# Antibody Fv mutations against a bacterial transcriptional repressor

Target, a bacterial transcriptional repressor: MLTKWRKLVLDVINSSEKPLNAEDIYRLNNFKPNLSTVYRALNYLEKKSYISSVSFDGGTKYYFSKDKHFHFLYCTNCGKIEVFEECMASELEKKIKSKFGYLITDHVFYFKGLCKKCRKEVKGNE

Starting Fv, with heavy (HC) and light (LC) chains each numbered sequentially: VH: QVQLKQSGPGLVQPSQSLSITCTVSGFSLTSSFVHWVRQSPGKGLEWLGVIFLMGMTDYNTPFTSRLSINKDNSKSQVFFKMNSLQSNDTAIYYCARSQLQDFGVLDYWGQGTLVTVSA VL: DILLTQSPVILSVSPGERVSFSCRASQSVDDFLHWYQQRTNGSPRLLIKYASQSADGIPSRFSGSGSGTDFTLSINSVESEDIADYYCQQDLGEPTTFGAGTKLELK

All structures and outcomes below are model predictions, untested by experiment.

## HC Q101H and LC Y50W

HC Gln101 (CDR-H3) grazed target Asn43 and Lys61, while LC Tyr50 (CDR-L2) hydrogen-bonded to Asn43 and lay against Lys47. Predicted affinity fell sharply from the starting baseline. No reliable complex emerged, leaving the cause unresolved.

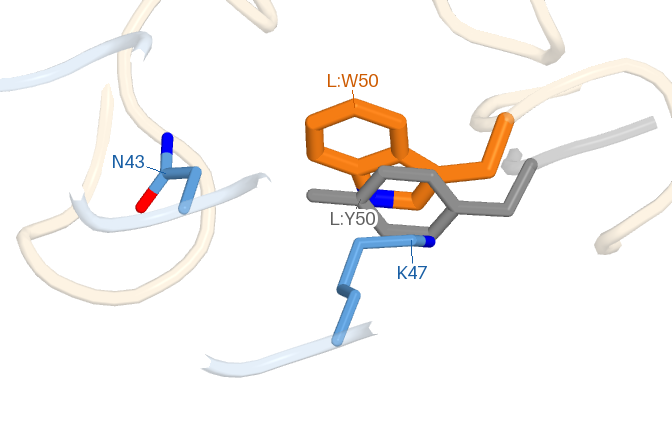
LC Y50W near target Asn43 and Lys47, with the old side chain gray, the new one orange and target residues blue. Here and below, any dashes link polar atoms that lie close in one sampled model; the text goes by what most predictions agree on, which may be fewer bonds.

## HC L53P, HC F103I and LC L92R

HC Leu53 (CDR-H2) brushed target Thr60, HC Phe103 (CDR-H3) rested on Ser36, Tyr39 and Arg40, and LC Leu92 (CDR-L3) contacted Arg6 and Tyr44. This candidate came out far behind in the prediction, without a dependable binding mode. Lost aromatic packing or a positive charge beside target Arg6 could have contributed.

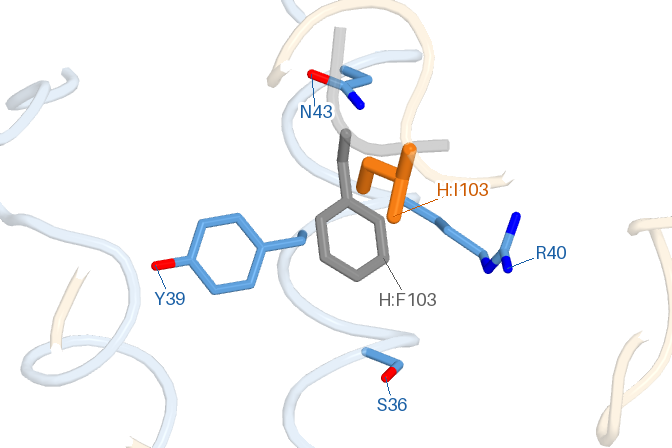
HC F103I with target Ser36, Tyr39, Arg40 and Asn43.

## LC L92Y

LC Leu92 lay against target Arg6 and Tyr44. With tyrosine there, predicted affinity increased, and the candidate became the baseline. The ring kept both contacts and reached target Thr3, while side chain and backbone hydrogen-bonded to Arg6. LC Asp30 also engaged target Tyr44. This broader contact probably explained the gain.

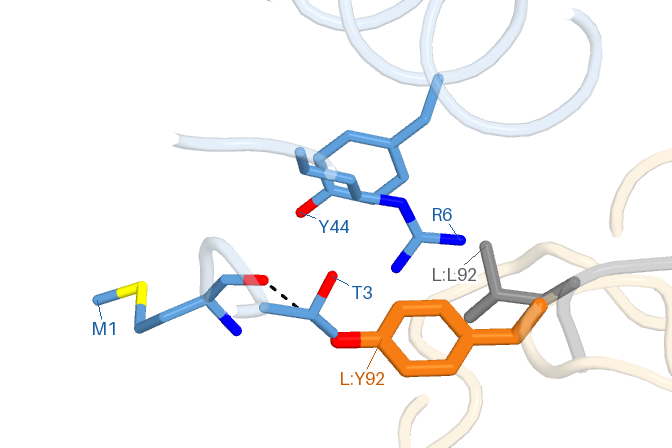
LC L92Y with target Thr3, Arg6 and Tyr44.

## HC D102N

HC Asp102 (CDR-H3) formed a salt bridge with target Lys47. Its neutral counterpart lowered predicted affinity, and was dropped. Asparagine offered only a hydrogen bond, and LC Asp91 lost its salt bridge to target Arg40, suggesting that charge pairing mattered in this baseline.

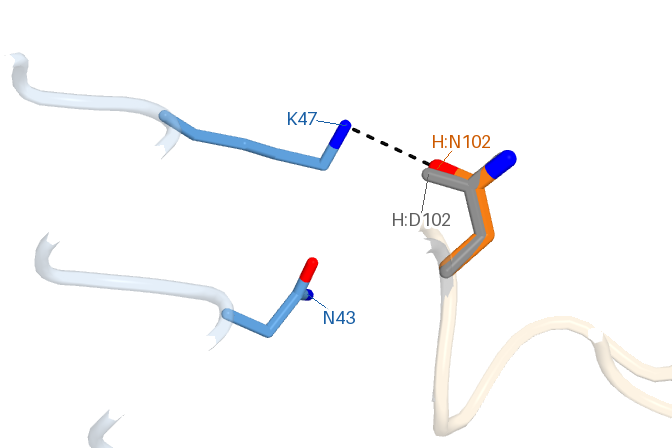
HC D102N with target Asn43 and Lys47.

## HC F52I and LC E94H

HC Phe52 (CDR-H2) covered target Leu35, Ser36 and Tyr39, and LC Glu94 (CDR-L3) paired with Arg40. The modelled interaction got weaker, so the baseline stood. Isoleucine lost target Ser36, while histidine traded the salt bridge for hydrogen bonds to Asn34, Ser36 and Arg40. Either loss could have been responsible.

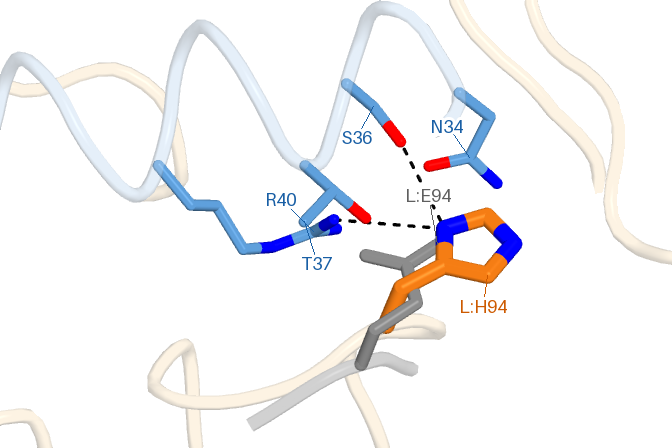
LC E94H with target Asn34, Ser36 and Arg40.

## LC D31Y and LC G93E

LC Asp31 (CDR-L1) made a salt bridge to target Lys48, and LC Gly93 (CDR-L3) skimmed Arg40. Predicted affinity hardly moved, and neither mutation was kept. Tyrosine leaned on target Lys48 and hydrogen-bonded to the Lys47 backbone, while glutamate stayed marginal. These gains perhaps offset the lost salt bridges to Lys48 and Arg40 and contacts with Tyr44.

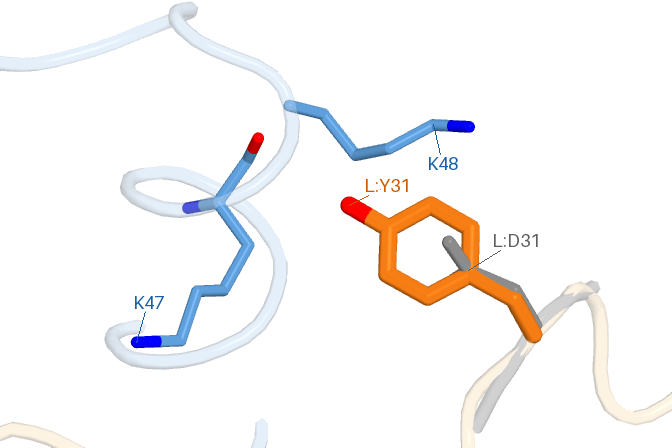
LC D31Y with target Lys47 and Lys48.

## LC Y92F, LC G93E and LC P95S

In CDR-L3, Tyr92 contacted target Thr3, Arg6 and Tyr44, Gly93 grazed Arg40, and Pro95 had no stable partner. The candidate came out ahead in the prediction and became the baseline.

LC Glu93 now hydrogen-bonded to target Thr3, touched Trp5, and made backbone hydrogen bonds with Thr37 and Arg40. LC Phe92 lost Tyr44 and its side-chain hydrogen bond, and LC Ser95 only brushed Arg40. Elsewhere, LC Asp30 switched from target Tyr44 to Arg6, HC Leu100 and Phe103 gained backbone hydrogen bonds to Asn43, and HC Asp102 released Lys47. Since G93E had made little contact earlier, the neighboring mutations may have let the loop settle differently.

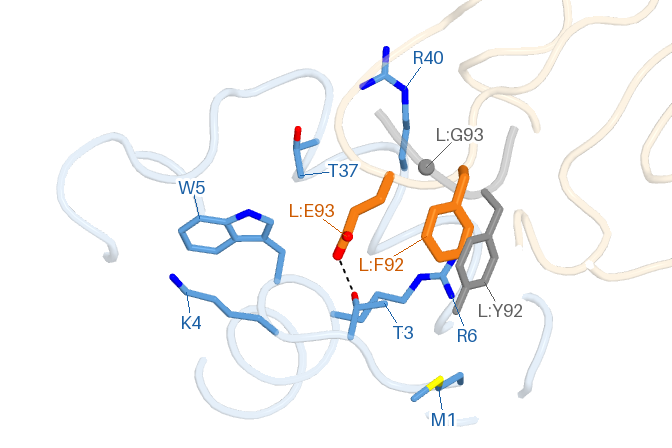
LC Y92F and G93E with target Thr3, Trp5, Arg6, Thr37 and Arg40.

## HC M54E and LC F32L

HC Met54 (CDR-H2) lay against target Glu23, and LC Phe32 (CDR-L1) against Tyr44. Predicted affinity was higher, and both mutations entered the baseline. Glutamate still touched target Glu23 and leucine merely grazed Arg6, neither explaining the gain. It may have been indirect: although LC Phe92 loosened its contacts, HC Asp102 regained target Lys47, and backbone hydrogen bonds linked HC Gln101 to Lys47 and LC Asp91 to Arg40.

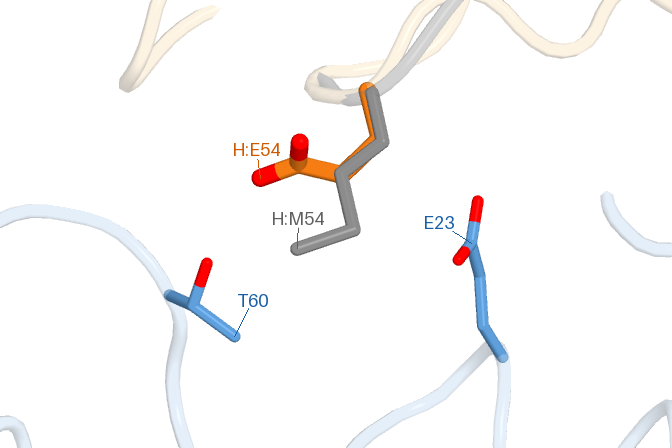
HC M54E with target Glu23 and Thr60.

## HC F52S and HC D58L

HC Phe52 covered target Leu35, Ser36 and Tyr39. HC Asp58 (CDR-H2) touched Asn34 and hydrogen-bonded to the Leu35 and Ser36 backbone and the Ser36 side chain. Predicted affinity decreased steeply, and the pair was discarded. Serine retained only target Tyr39, while leucine met Asn34 and Ser36 without hydrogen bonds. Aspartate probably suited this spot because carboxylates can cap exposed backbone amides at the start of a helix.

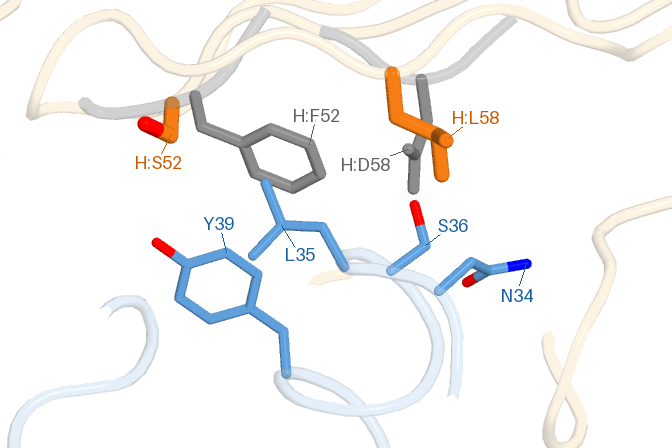
HC D58L and F52S with target Asn34, Leu35, Ser36 and Tyr39.

## HC F103I and LC F92K

HC Phe103 rested on target Ser36, Tyr39 and Arg40, with a backbone hydrogen bond to Asn43. LC Phe92 lightly touched Thr3 and Arg6. The modelled interaction became much weaker, leaving the baseline unchanged. Isoleucine kept the packing partners but lost the hydrogen bond, lysine grazed target Arg40, and LC Glu93 lost a salt bridge to Arg6. F103I again accompanied a positive charge at LC 92, so their effects remained inseparable.

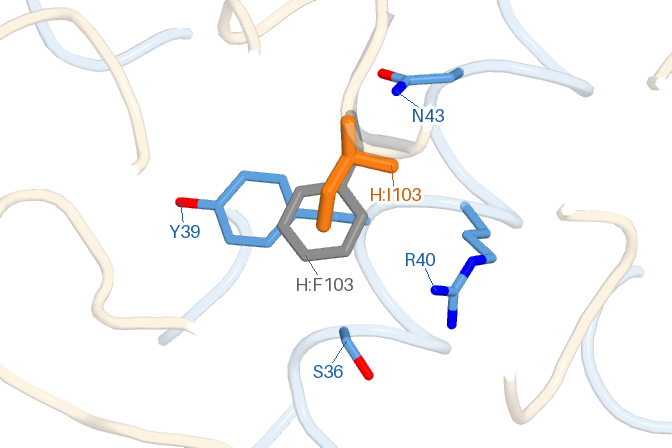
HC F103I with target Ser36, Tyr39, Arg40 and Asn43.

## LC L32E

LC Leu32 made only glancing contact with target Arg6. Glutamate left predicted affinity about level and was not adopted. It formed a salt bridge to Arg6, but HC Glu54 sat close to the like-charged target Glu23, possibly cancelling the benefit.

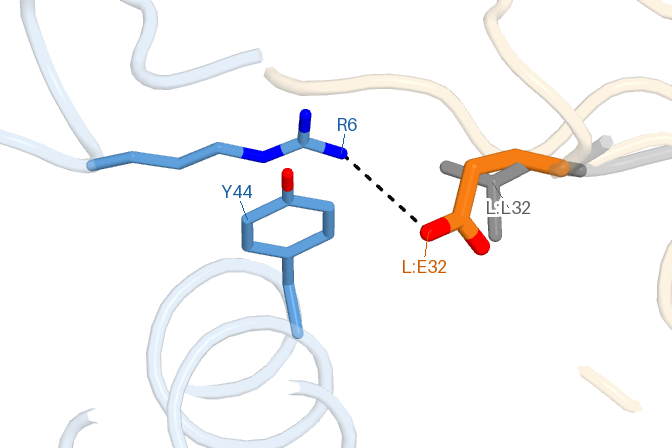
LC L32E with target Arg6 and Tyr44.

## HC S31Y, HC L100P and HC D102N

HC Ser31 (CDR-H1) skimmed target Gly58 and Gly59, HC Leu100 (CDR-H3) touched Lys61 and bonded to Asn43 through its backbone, and HC Asp102 paired with Lys47. The prediction showed little change, so the baseline remained. Tyrosine settled against both glycines, proline kept only the Asn43 bond, and asparagine hydrogen-bonded to Lys47. The added packing and a new hydrogen bond from LC Thr96 to target Arg40 may have compensated for D102N.

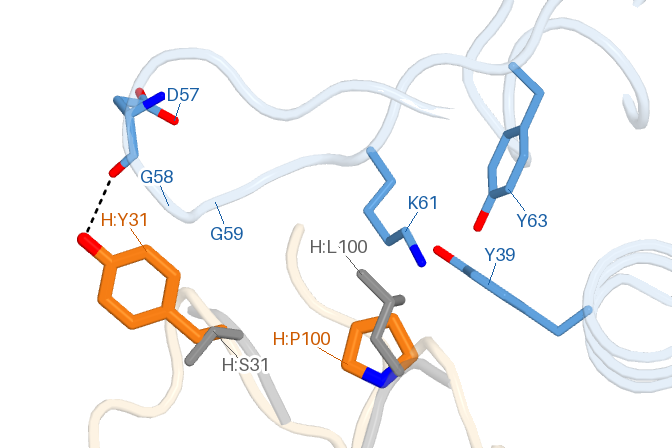
HC L100P and S31Y with target Tyr39, Gly58, Gly59 and Lys61.

## HC T30R

HC Thr30 (CDR-H1) sat at the fringe, by target Gly59. Arginine was expected neither to help nor to hurt, and was not retained. It only brushed target Gly59 and Thr60, probably too lightly to matter.

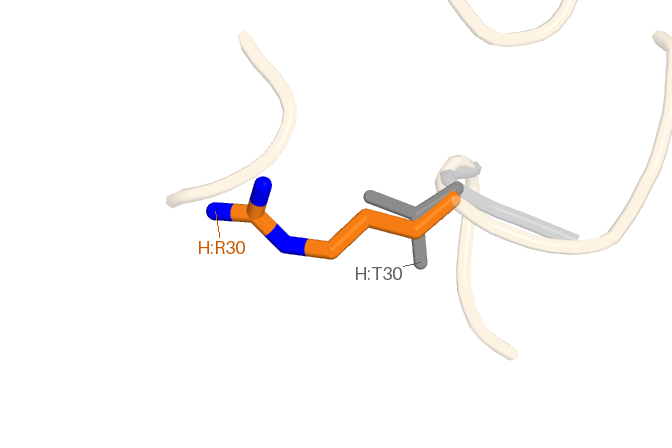
HC T30R, with no target residue close enough to draw.

## HC D58L, LC E94Y and LC S95E

HC Asp58 hydrogen-bonded to target Leu35 and Ser36, LC Glu94 touched and hydrogen-bonded to Trp5, and LC Ser95 grazed Arg40. Predicted affinity was far lower, and the candidate was rejected. Its placement was uncertain, though leucine could not have reproduced the aspartate's hydrogen bonds.

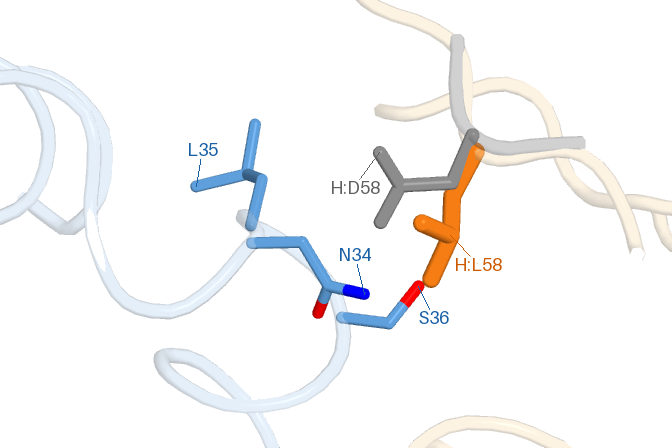
HC D58L overlaid on the earlier design's pose, with target Asn34, Leu35 and Ser36.

## HC L53Y, LC L32V and LC Y50F

HC Leu53 brushed target Tyr39 and Thr60, LC Leu32 grazed Arg6, and LC Tyr50 lay against Lys47. The candidate roughly tied in the prediction, and the baseline held. Tyrosine met target Thr60 and hydrogen-bonded to the Lys61 backbone, and valine stayed marginal. Phenylalanine loosened from Lys47, as did HC Gln101, so gains and losses plausibly balanced.

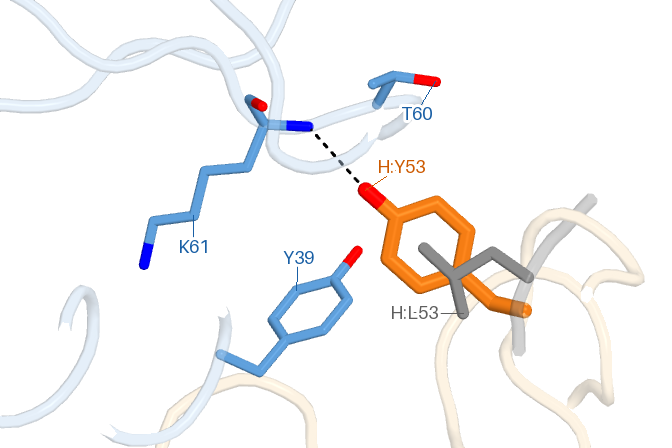
HC L53Y with target Tyr39, Thr60 and Lys61.

## HC F33Y, LC Y50W and LC D91E

HC Phe33 (CDR-H1) rested on target Tyr39, LC Tyr50 on Lys47, and LC Asp91 (CDR-L3) made a backbone hydrogen bond with Arg40. The combination was expected to hurt greatly and was set aside. Both new rings kept their partners, but glutamate lost the Arg40 bond, and both CDR-H3 backbone bonds to target Asn43 vanished. The larger side chains may have displaced the loops.

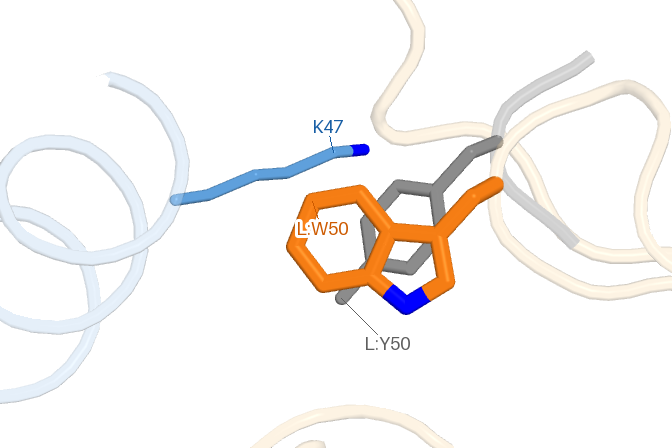
LC Y50W with target Lys47.

## HC F33W and HC D58V

HC Phe33 contacted target Tyr39, and HC Asp58 hydrogen-bonded to Leu35 and Ser36. Predicted affinity dropped heavily, and the baseline stayed. No trustworthy complex was obtained, but crowding at Tyr39 or lost hydrogen bonds were plausible causes.

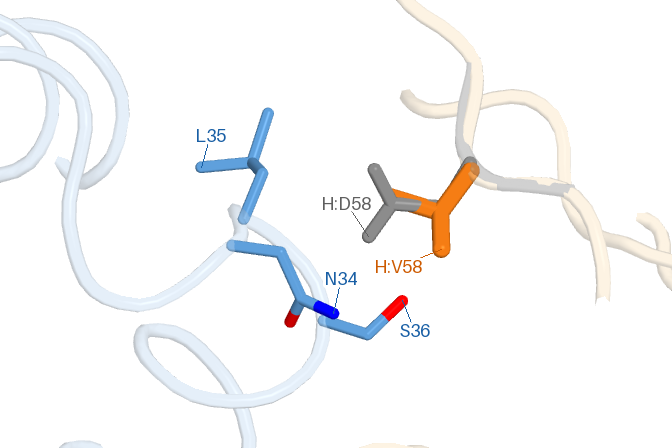
HC D58V overlaid on the earlier design's pose, with target Asn34, Leu35 and Ser36.

## Final design and target preferences

The best design carried HC M54E and LC F32L, L92F, G93E and P95S. Its interface was confidently modelled, and its predicted affinity was much higher than at the start.

Final Fv: VH: QVQLKQSGPGLVQPSQSLSITCTVSGFSLTSSFVHWVRQSPGKGLEWLGVIFLEGMTDYNTPFTSRLSINKDNSKSQVFFKMNSLQSNDTAIYYCARSQLQDFGVLDYWGQGTLVTVSA VL: DILLTQSPVILSVSPGERVSFSCRASQSVDDLLHWYQQRTNGSPRLLIKYASQSADGIPSRFSGSGSGTDFTLSINSVESEDIADYYCQQDFEESTTFGAGTKLELK

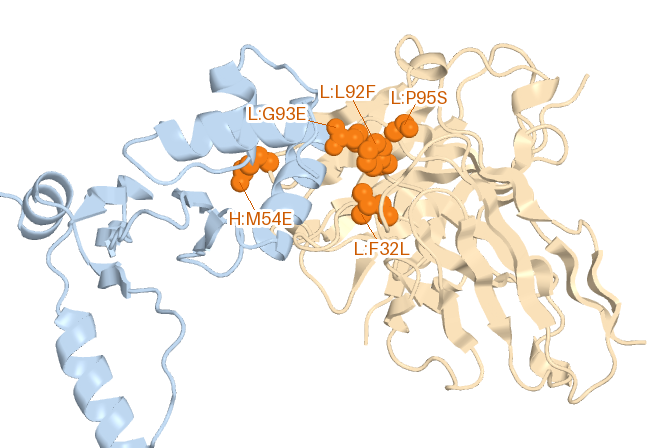
The final complex, with the target pale blue, the binder pale orange and side chains differing from the start as orange spheres.

The predictions favored phenylalanines at HC 33, 52 and 103 around target Tyr39, with HC Met56 against Glu23, Tyr26 and Leu35, and HC Asp58 hydrogen-bonding to Leu35 and Ser36. Acidic side chains suited the target's basic residues: HC Asp102 at Lys47, and LC Asp30 and Glu93 at Arg6. LC Glu94 engaged target Trp5, an aromatic ring suited LC 92, and backbone hydrogen bonds from CDR-H3 and CDR-L3 reached Thr37, Arg40, Asn43 and Lys47.

The predictions disfavored candidates with a hydrophobic residue at HC 58, smaller side chains at HC 52 or 103, larger rings at HC 33 or LC 50, or a positive charge at LC 92. Each was tried only alongside other mutations, so its individual cost remained uncertain.